# Nanobody substitutions against a heavy-metal-associated domain

The target is a heavy-metal-associated domain-containing protein from Candidatus Fermentithermobacillaceae bacterium.

Target sequence: MKTVDLKIKGMGCSHCEKRVADSLRKIGVLESTVSAKTGSARVTFDPAKISVDMLEKAVSDAGYQVIGVSEA

Starting nanobody, numbered sequentially along the chain: QVQLQESGGGLVQPGGSLRLSCAASGRTFGIIEDSWFRQAPGKEREFVAVARRKYGLTFYADSVQGRFTVSRDDAKNTVYLQMNSLKPEDTAVYYCAIRIRLSTSGTQVYWGQGTQVTVSS

A model of the two together, with the target as the first chain:
């Protein structure tokens, strides 16, 4: 399992957190913690099944943009 | 339309090192990620390492962290896997893979044919 921090542009409220969290859960991440306050999401996933590209797409599908990714 | 050629596999003693190469040729525009997987006899293929071109991000499987290093030579369209402190458990066929962005609609993964690594005393 691997954990990354996503930096996300445009999250301004708690509803944004749920939309992002739900989108990440839908693609099968193991865990996520989304914070509109810090504009970030910490995501744990199986790198054999999920790529960082898929994480970026899940955030985009929720209506926001990943602007940075780092190992946690 | 993309061809991947792995090389560098072979037989090595425990504690030894090998460097695998994966050369990409053909239609190589749009590569976003280079990765290594391995498959031991009777096991499912497992993730080993990935290098993302965006963000400069590199991940390793826990079983190889600190022993394996992935690197790239962009001019040669070649990715490398340096494998140090090899163990019998690392014995497998190693596959390289690349992910290519086709358009806004998605990506596609291309696989190499594999190279055998055998770690045995």
């Amino acid at each position: 399992m691997k954990t990354v921090d996503l930096k996300i542009k445009g999250m301004g409220c708690s509803h944004c957190e749920k939309r992002v969290a739900d989108s990440l859960r839908k693609i099968g991440v193991l865990e996520s913690t989304v914070s509109a306050k810090t504009g970030s999401a910490r995501v744990t996933f199986d790198p054999a099944k999920i790529s960082v590209d898929m994480l970026e797409k899940a955030v985009s599908d929720a209506g926001y943009q990943v602007i940075g990714v780092s190992e946690a | 339309q993309v061809q991947l050629q792995e090389s560098g596999g072979g037989l090595v003693q425990p504690g030894g090192s090998l460097r695998l190469s994966c050369a990409a040729s053909g239609r190589t525009f749009g590569i976003i990620e280079d990765s290594w997987f391995r498959q031991a006899p009777g096991k499912e293929r497992e993730f080993v390492a990935v290098a993302r071109r965006k963000y400069g991000l590199t991940f390793y499987a826990d079983s190889v962290q600190g022993r394996f290093t992935v690197s790239r030579d962009d001019a040669k369209n070649t990715v490398y896997l340096q494998m140090n402190s090899l163990k019998p458990e690392d014995t497998a066929v190693y596959y390289c893979a690349i992910r290519i962005r086709l358009s806004t609609s998605g990506t596609q993964v291309y696989w190499g044919q594999g190279t055998q690594v055998t770690v045995s005393s």

All structures and binding effects here come from computational prediction, not laboratory measurement.

## Step 1

Is the I31T, G106S version a better predicted binder than the template, meaning the best design so far (here, the starting nanobody)?

No, it is predicted to be poorer. I31T makes a CDR1 side chain smaller and polar, while G106S restricts a flexible spot in CDR3. Neither design docks in a reliable position, so contacts cannot explain the decline.

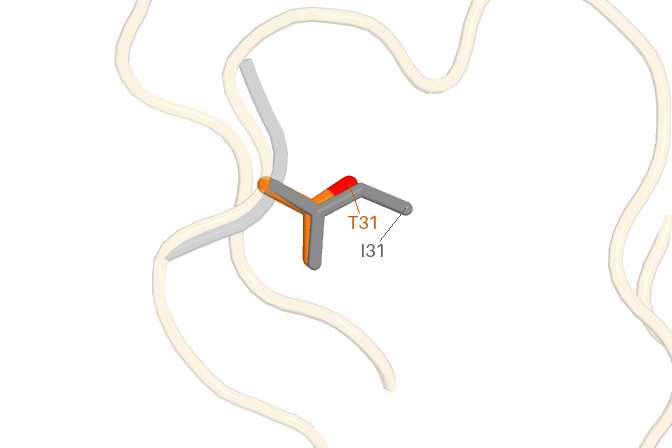
I31T, with the old binder overlaid on the new pose and no target residue near enough to draw; close-ups show old side chains gray, new ones orange and target residues blue. Only one of the repeated predictions is pictured each time, with dashes for its possible hydrogen bonds; the text goes by what most predictions agree on, which may be fewer bonds.

## Step 2

G106E with T107P would impair recognition of the target. True?

Not true; predicted recognition stays about steady. The pair adds a negative charge and a rigid proline to CDR3, but the binder's placement remains uncertain. The template stays.

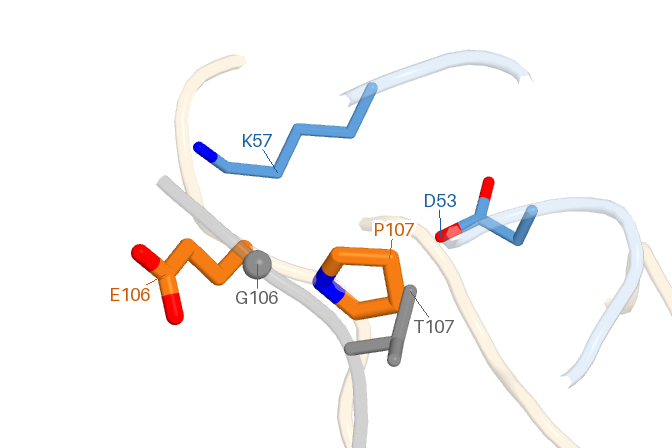
T107P and G106E, with target D53 and K57.

## Step 3

Do Y55I and L57I reduce how well the binder holds the target?

Yes, the modelled hold is reduced. CDR2 loses an aromatic ring and its hydroxyl, and gains two side chains that branch near the backbone. With no dependable pose before or after, the cause is unclear.

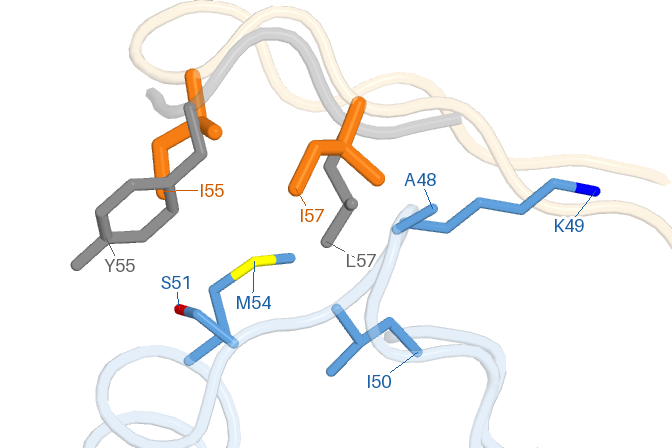
Y55I and L57I, with the old binder overlaid on the new pose, beside target A48, K49, I50, S51 and M54.

## Step 4

Does combining I32F, Y55F and T58S make a better binder than the template?

No, the prediction is for a poorer one. CDR1 gains a ring, while CDR2 loses a hydroxyl at 55 and a methyl at 58. Again there is no trustworthy interface to interpret.

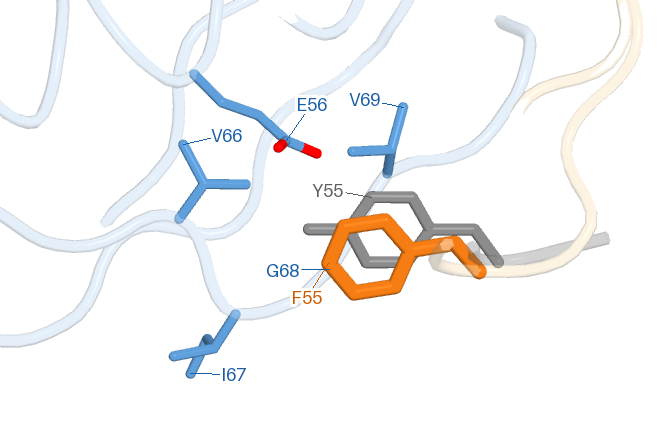
Y55F, with target E56 and V66 through V69.

## Step 5

I32L with R52Y would impair recognition of the target. True?

Not true; predicted recognition improves greatly, and this becomes the template. The binder now adopts a well-defined pose. L32 in CDR1 rests against target D53, and Y52 in CDR2 lies against target S51 and V52.

A tyrosine ring plausibly covers that small, uncharged patch better than a flexible, charged arginine, while leucine's different branching may fit better beside the helix. The substitutions arrive together, so neither earns sole credit.

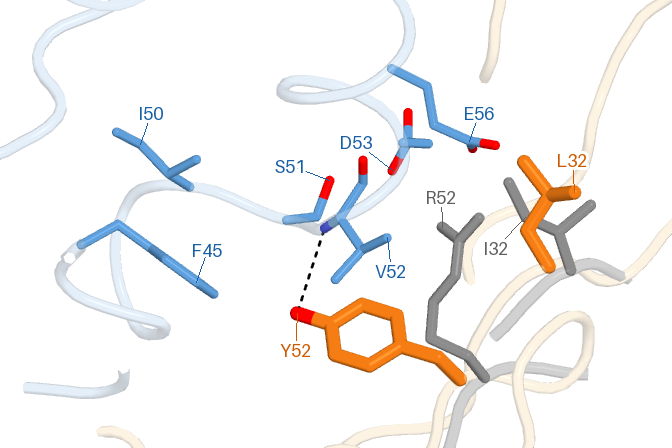
R52Y and I32L, with target F45, I50, S51, V52, D53 and E56.

## Step 6

Do F59D and T107R loosen the binder's hold?

Yes, the predicted hold is much weaker, and the pose becomes unreliable. In the template, F59 in CDR2 packs against target K2, V4 and E71, whereas T107 only grazes target D53. Aspartate removes a broad nonpolar surface and could put a negative charge near E71. That seems the likelier problem, though T107R may contribute.

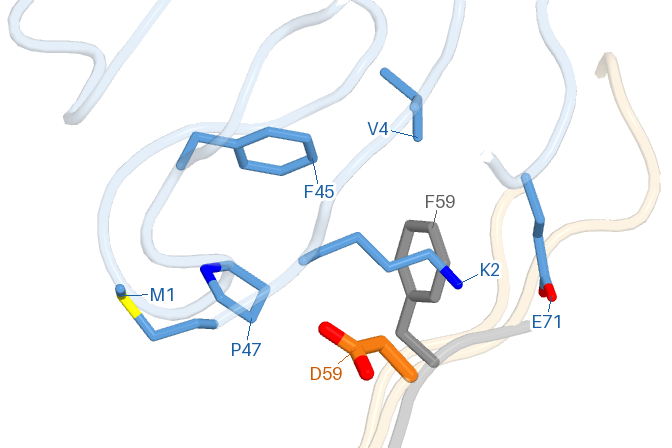
F59D, with target K2, V4, F45, P47 and E71.

## Step 7

Is the version with K54Q, Y55R and T58I, all in CDR2, a better binder than the template?

No, it is computed to be poorer. Binder K54 forms a salt bridge with target E56, while Q54 makes no consistent contact. Y55 packs against target V52, E56, G68 and V69 and hydrogen-bonds to E56. R55 supplies its own salt bridge to E56 and a hydrogen bond to the target's V66 backbone, but retains packing only against V69.

I58 merely brushes target E71, and binder L57 loses contact with target S70. The new polar bonds apparently fail to repay these losses.

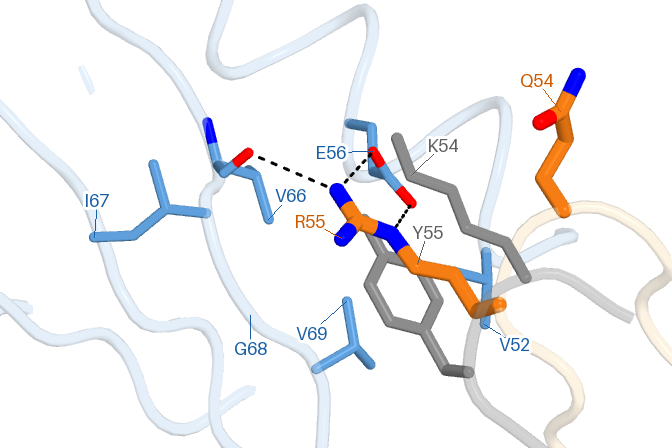
Y55R and K54Q, with target V52, E56 and V66 through V69.

## Step 8

Y55R, R99K and T107S together would impair recognition. True?

True; predicted recognition is severely impaired, and no reliable pose remains. The Y55 ring is gone, and two light CDR3 contacts are altered: R99 with target S51, and T107 with target D53. Since R55 is compatible with a pose in step 7, the accompanying substitutions probably matter too, however conservative they look.

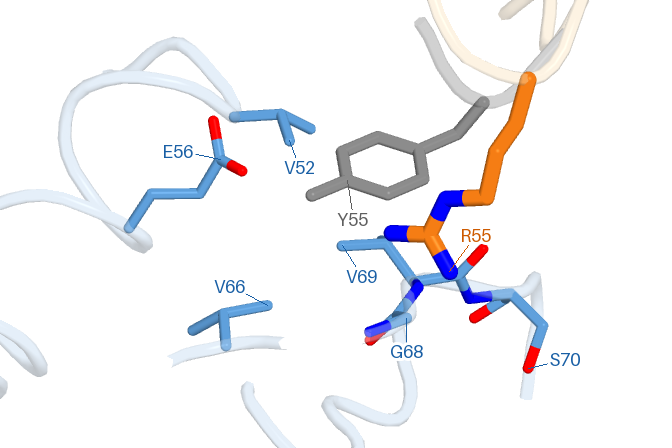
Y55R, with the variant overlaid on the earlier pose, beside target V52, E56, V66 and G68 through S70.

## Step 9

Do Y55I, F59M and R99T reduce the hold on the target?

Yes, the modelled hold drops sharply, and docking becomes uncertain. Isoleucine cannot reproduce Y55's hydrogen bond to target E56, methionine lacks the flat face F59 presents to target K2, V4 and E71, and threonine shortens position 99. Hydrophobicity alone may not replace the two rings, but the three effects cannot be separated.

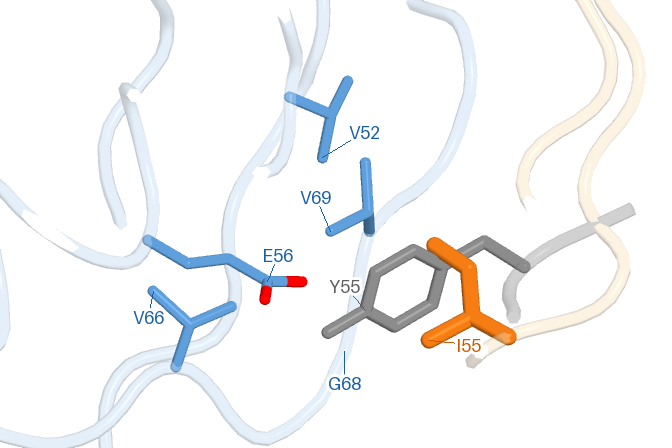
Y55I, with target V52, E56, V66, G68 and V69.

## Step 10

Does Y52H with L57V give a better binder than the template?

No, it gives a far poorer predicted binder, although the pose survives. H52 keeps Y52's contact with target V52 but loses S51. L57 spans target V69, S70 and E71, while V57 no longer reaches E71. Both side chains shrink, suggesting that reach matters in this part of CDR2.

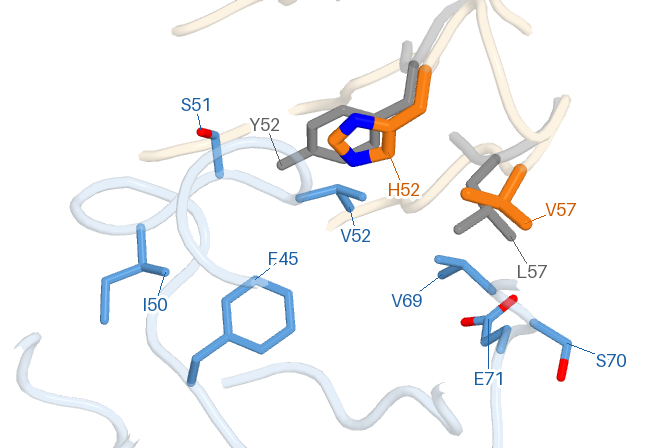
L57V and Y52H, with target S51, V52, V69, S70 and E71.

## Step 11

Y55H with R99Y would impair recognition. True?

True; the computed impairment is large, and the binder has no settled position. Histidine offers less surface than Y55 to the patch around target V52 and V69. Tyrosine removes the positive charge of R99, which lightly touches target S51, next to acidic D53. Either change could contribute.

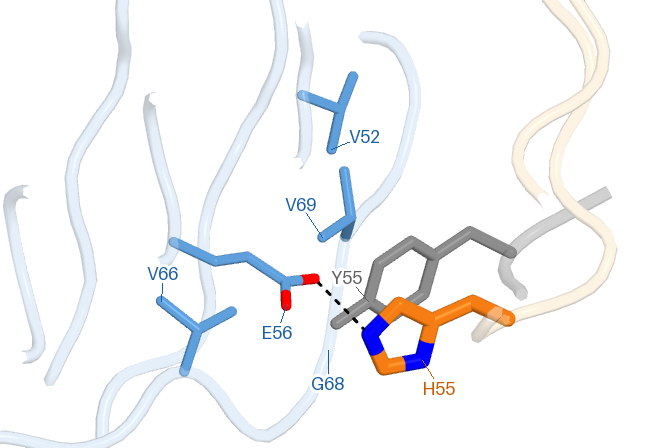
Y55H, with target V52, E56, V66, G68 and V69.

## Step 12

Do the CDR3 substitutions T107P, Q108R and V109T weaken the hold?

No, the predicted hold becomes firmer, and this is the new template. P107 packs against target D53, which T107 only skims. Positions 108 and 109 make no steady target contact before or after. Elsewhere in the binder, E33 gains a hydrogen bond to target S51, and R99 now lies against D53, forming a salt bridge.

The loop may settle into a better shape. Proline cannot take the credit alone: paired with G106E in step 2, on a different template, it brings no gain.

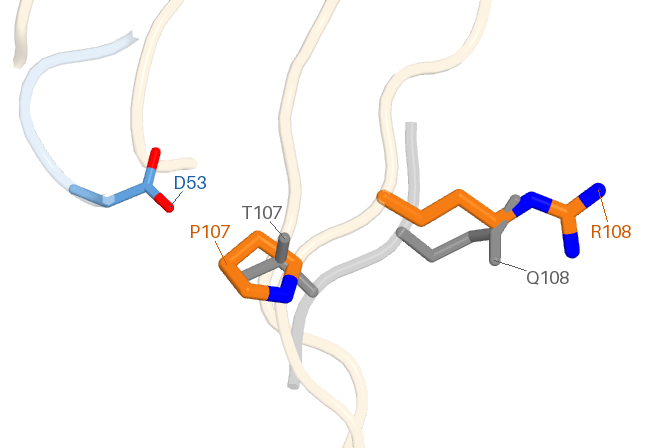
T107P and Q108R, with target D53.

## Step 13

Is the Y55F, L57A, R99L version a better binder than the template?

No, it is predicted to be far poorer, with no dependable pose. F55 lacks the hydroxyl for bonding to target E56, A57 is too short to match leucine's coverage of target V69 through E71, and L99 cannot form a salt bridge with target D53. Any of these losses could matter.

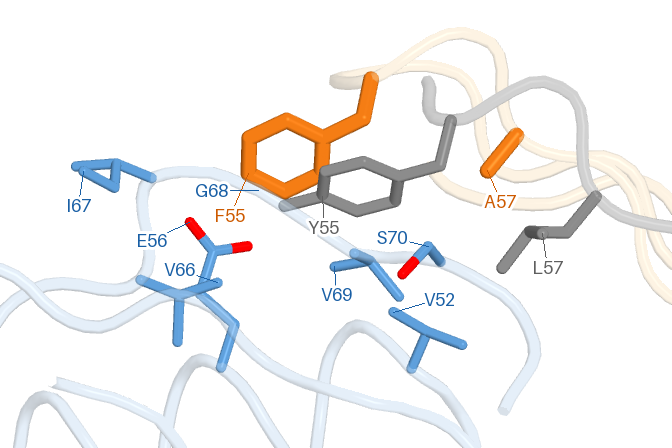
Y55F and L57A, with target V52, E56 and V66 through S70.

## Step 14

E33H, Y52I and F59N would impair recognition. True?

True; modelled recognition falls steeply, and the placement is no longer reliable. E33H removes a negative charge near target D53, but also replaces the side chain that hydrogen-bonds to target S51. The other substitutions remove the rings covering target S51 and V52, and K2, V4 and E71. Lost packing probably outweighs any relief of repulsion.

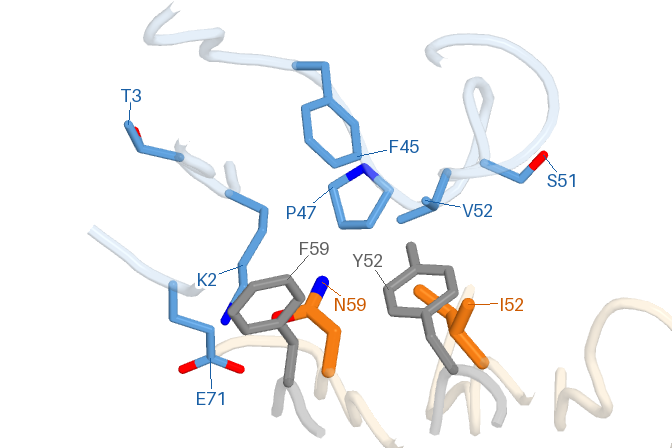
F59N and Y52I, with target K2, F45, P47, S51, V52 and E71.

## Step 15

Do Y55H and P107M reduce the binder's hold?

Yes, the predicted hold is reduced. H55 keeps the hydrogen bond to target E56 and packs against V52, E56 and V69, but misses G68. M107 reaches target M54 as well as D53. Meanwhile, binder E33 loses its bond to target S51, and binder L57 loses target S70 and E71. A smaller ring and a less rigid CDR3 may shift the fit enough to outweigh the added contact.

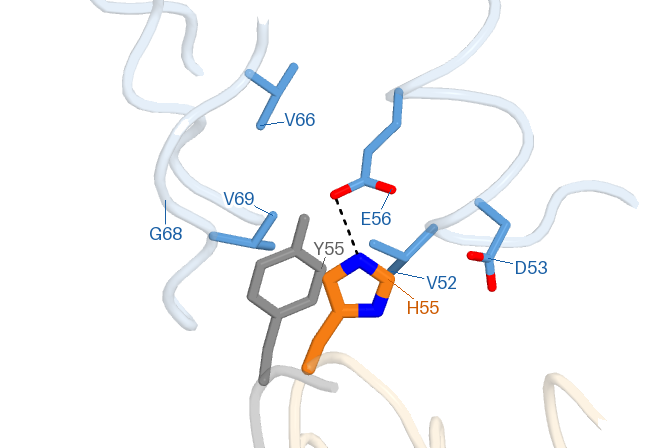
Y55H, with target V52, D53, E56, V66, G68 and V69.

## Step 16

Does Y55F with F59Q make a better binder than the template?

No, the predicted binder is far poorer. F55 preserves the tyrosine's packing and adds target V66, but loses the hydrogen bond to E56. Q59 retains only target K2, giving up V4 and E71. New packing of binder K54 against target E56, and binder R99 against target M54, does not compensate. The lost bond and the lost ring at 59 are both plausible causes.

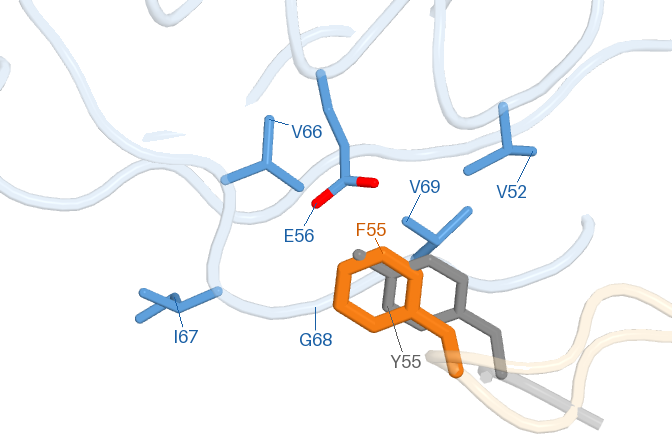
Y55F, with target V52, E56 and V66 through V69.

## What the predictions favor

The best design comes from step 12. It carries I32L, R52Y, T107P, Q108R and V109T, and is predicted to bind far better than the starting nanobody.

Final sequence: QVQLQESGGGLVQPGGSLRLSCAASGRTFGILEDSWFRQAPGKEREFVAVAYRKYGLTFYADSVQGRFTVSRDDAKNTVYLQMNSLKPEDTAVYYCAIRIRLSTSGPRTYWGQGTQVTVSS

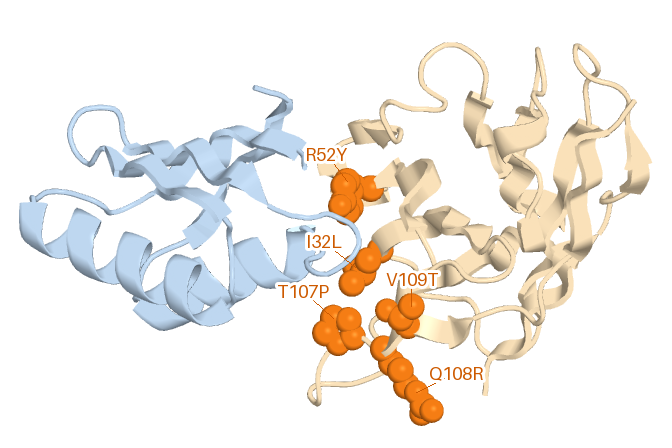
The final complex, with the target pale blue, the binder pale orange and side chains that differ from the start as orange spheres.

The predictions favor a CDR2 rich in large side chains. Y52 covers target S51 and V52, while Y55 combines broad packing with a hydrogen bond to target E56, which also pairs with the positive charge of binder K54. L57 reaches along target V69 through E71, and aromatic F59 lies across target K2, V4 and E71.

Around target D53, the favored arrangement is packing from binder L32 and P107 plus a salt bridge from R99. Binder E33 hydrogen-bonds to target S51 despite sitting near D53's like charge. The framework also takes part, though no step varies it: F37 and F47 meet target A48 and P47, respectively, while D62 and the Y60 backbone engage target K2.

The predictions discourage removing the rings at 52, 55 and 59, dropping the Y55 hydroxyl, shortening L57 or replacing R99. Because every step combines substitutions, these are patterns rather than isolated effects. They suggest preserving both the close packing and the polar bonds to the target's two acidic helix residues, D53 and E56.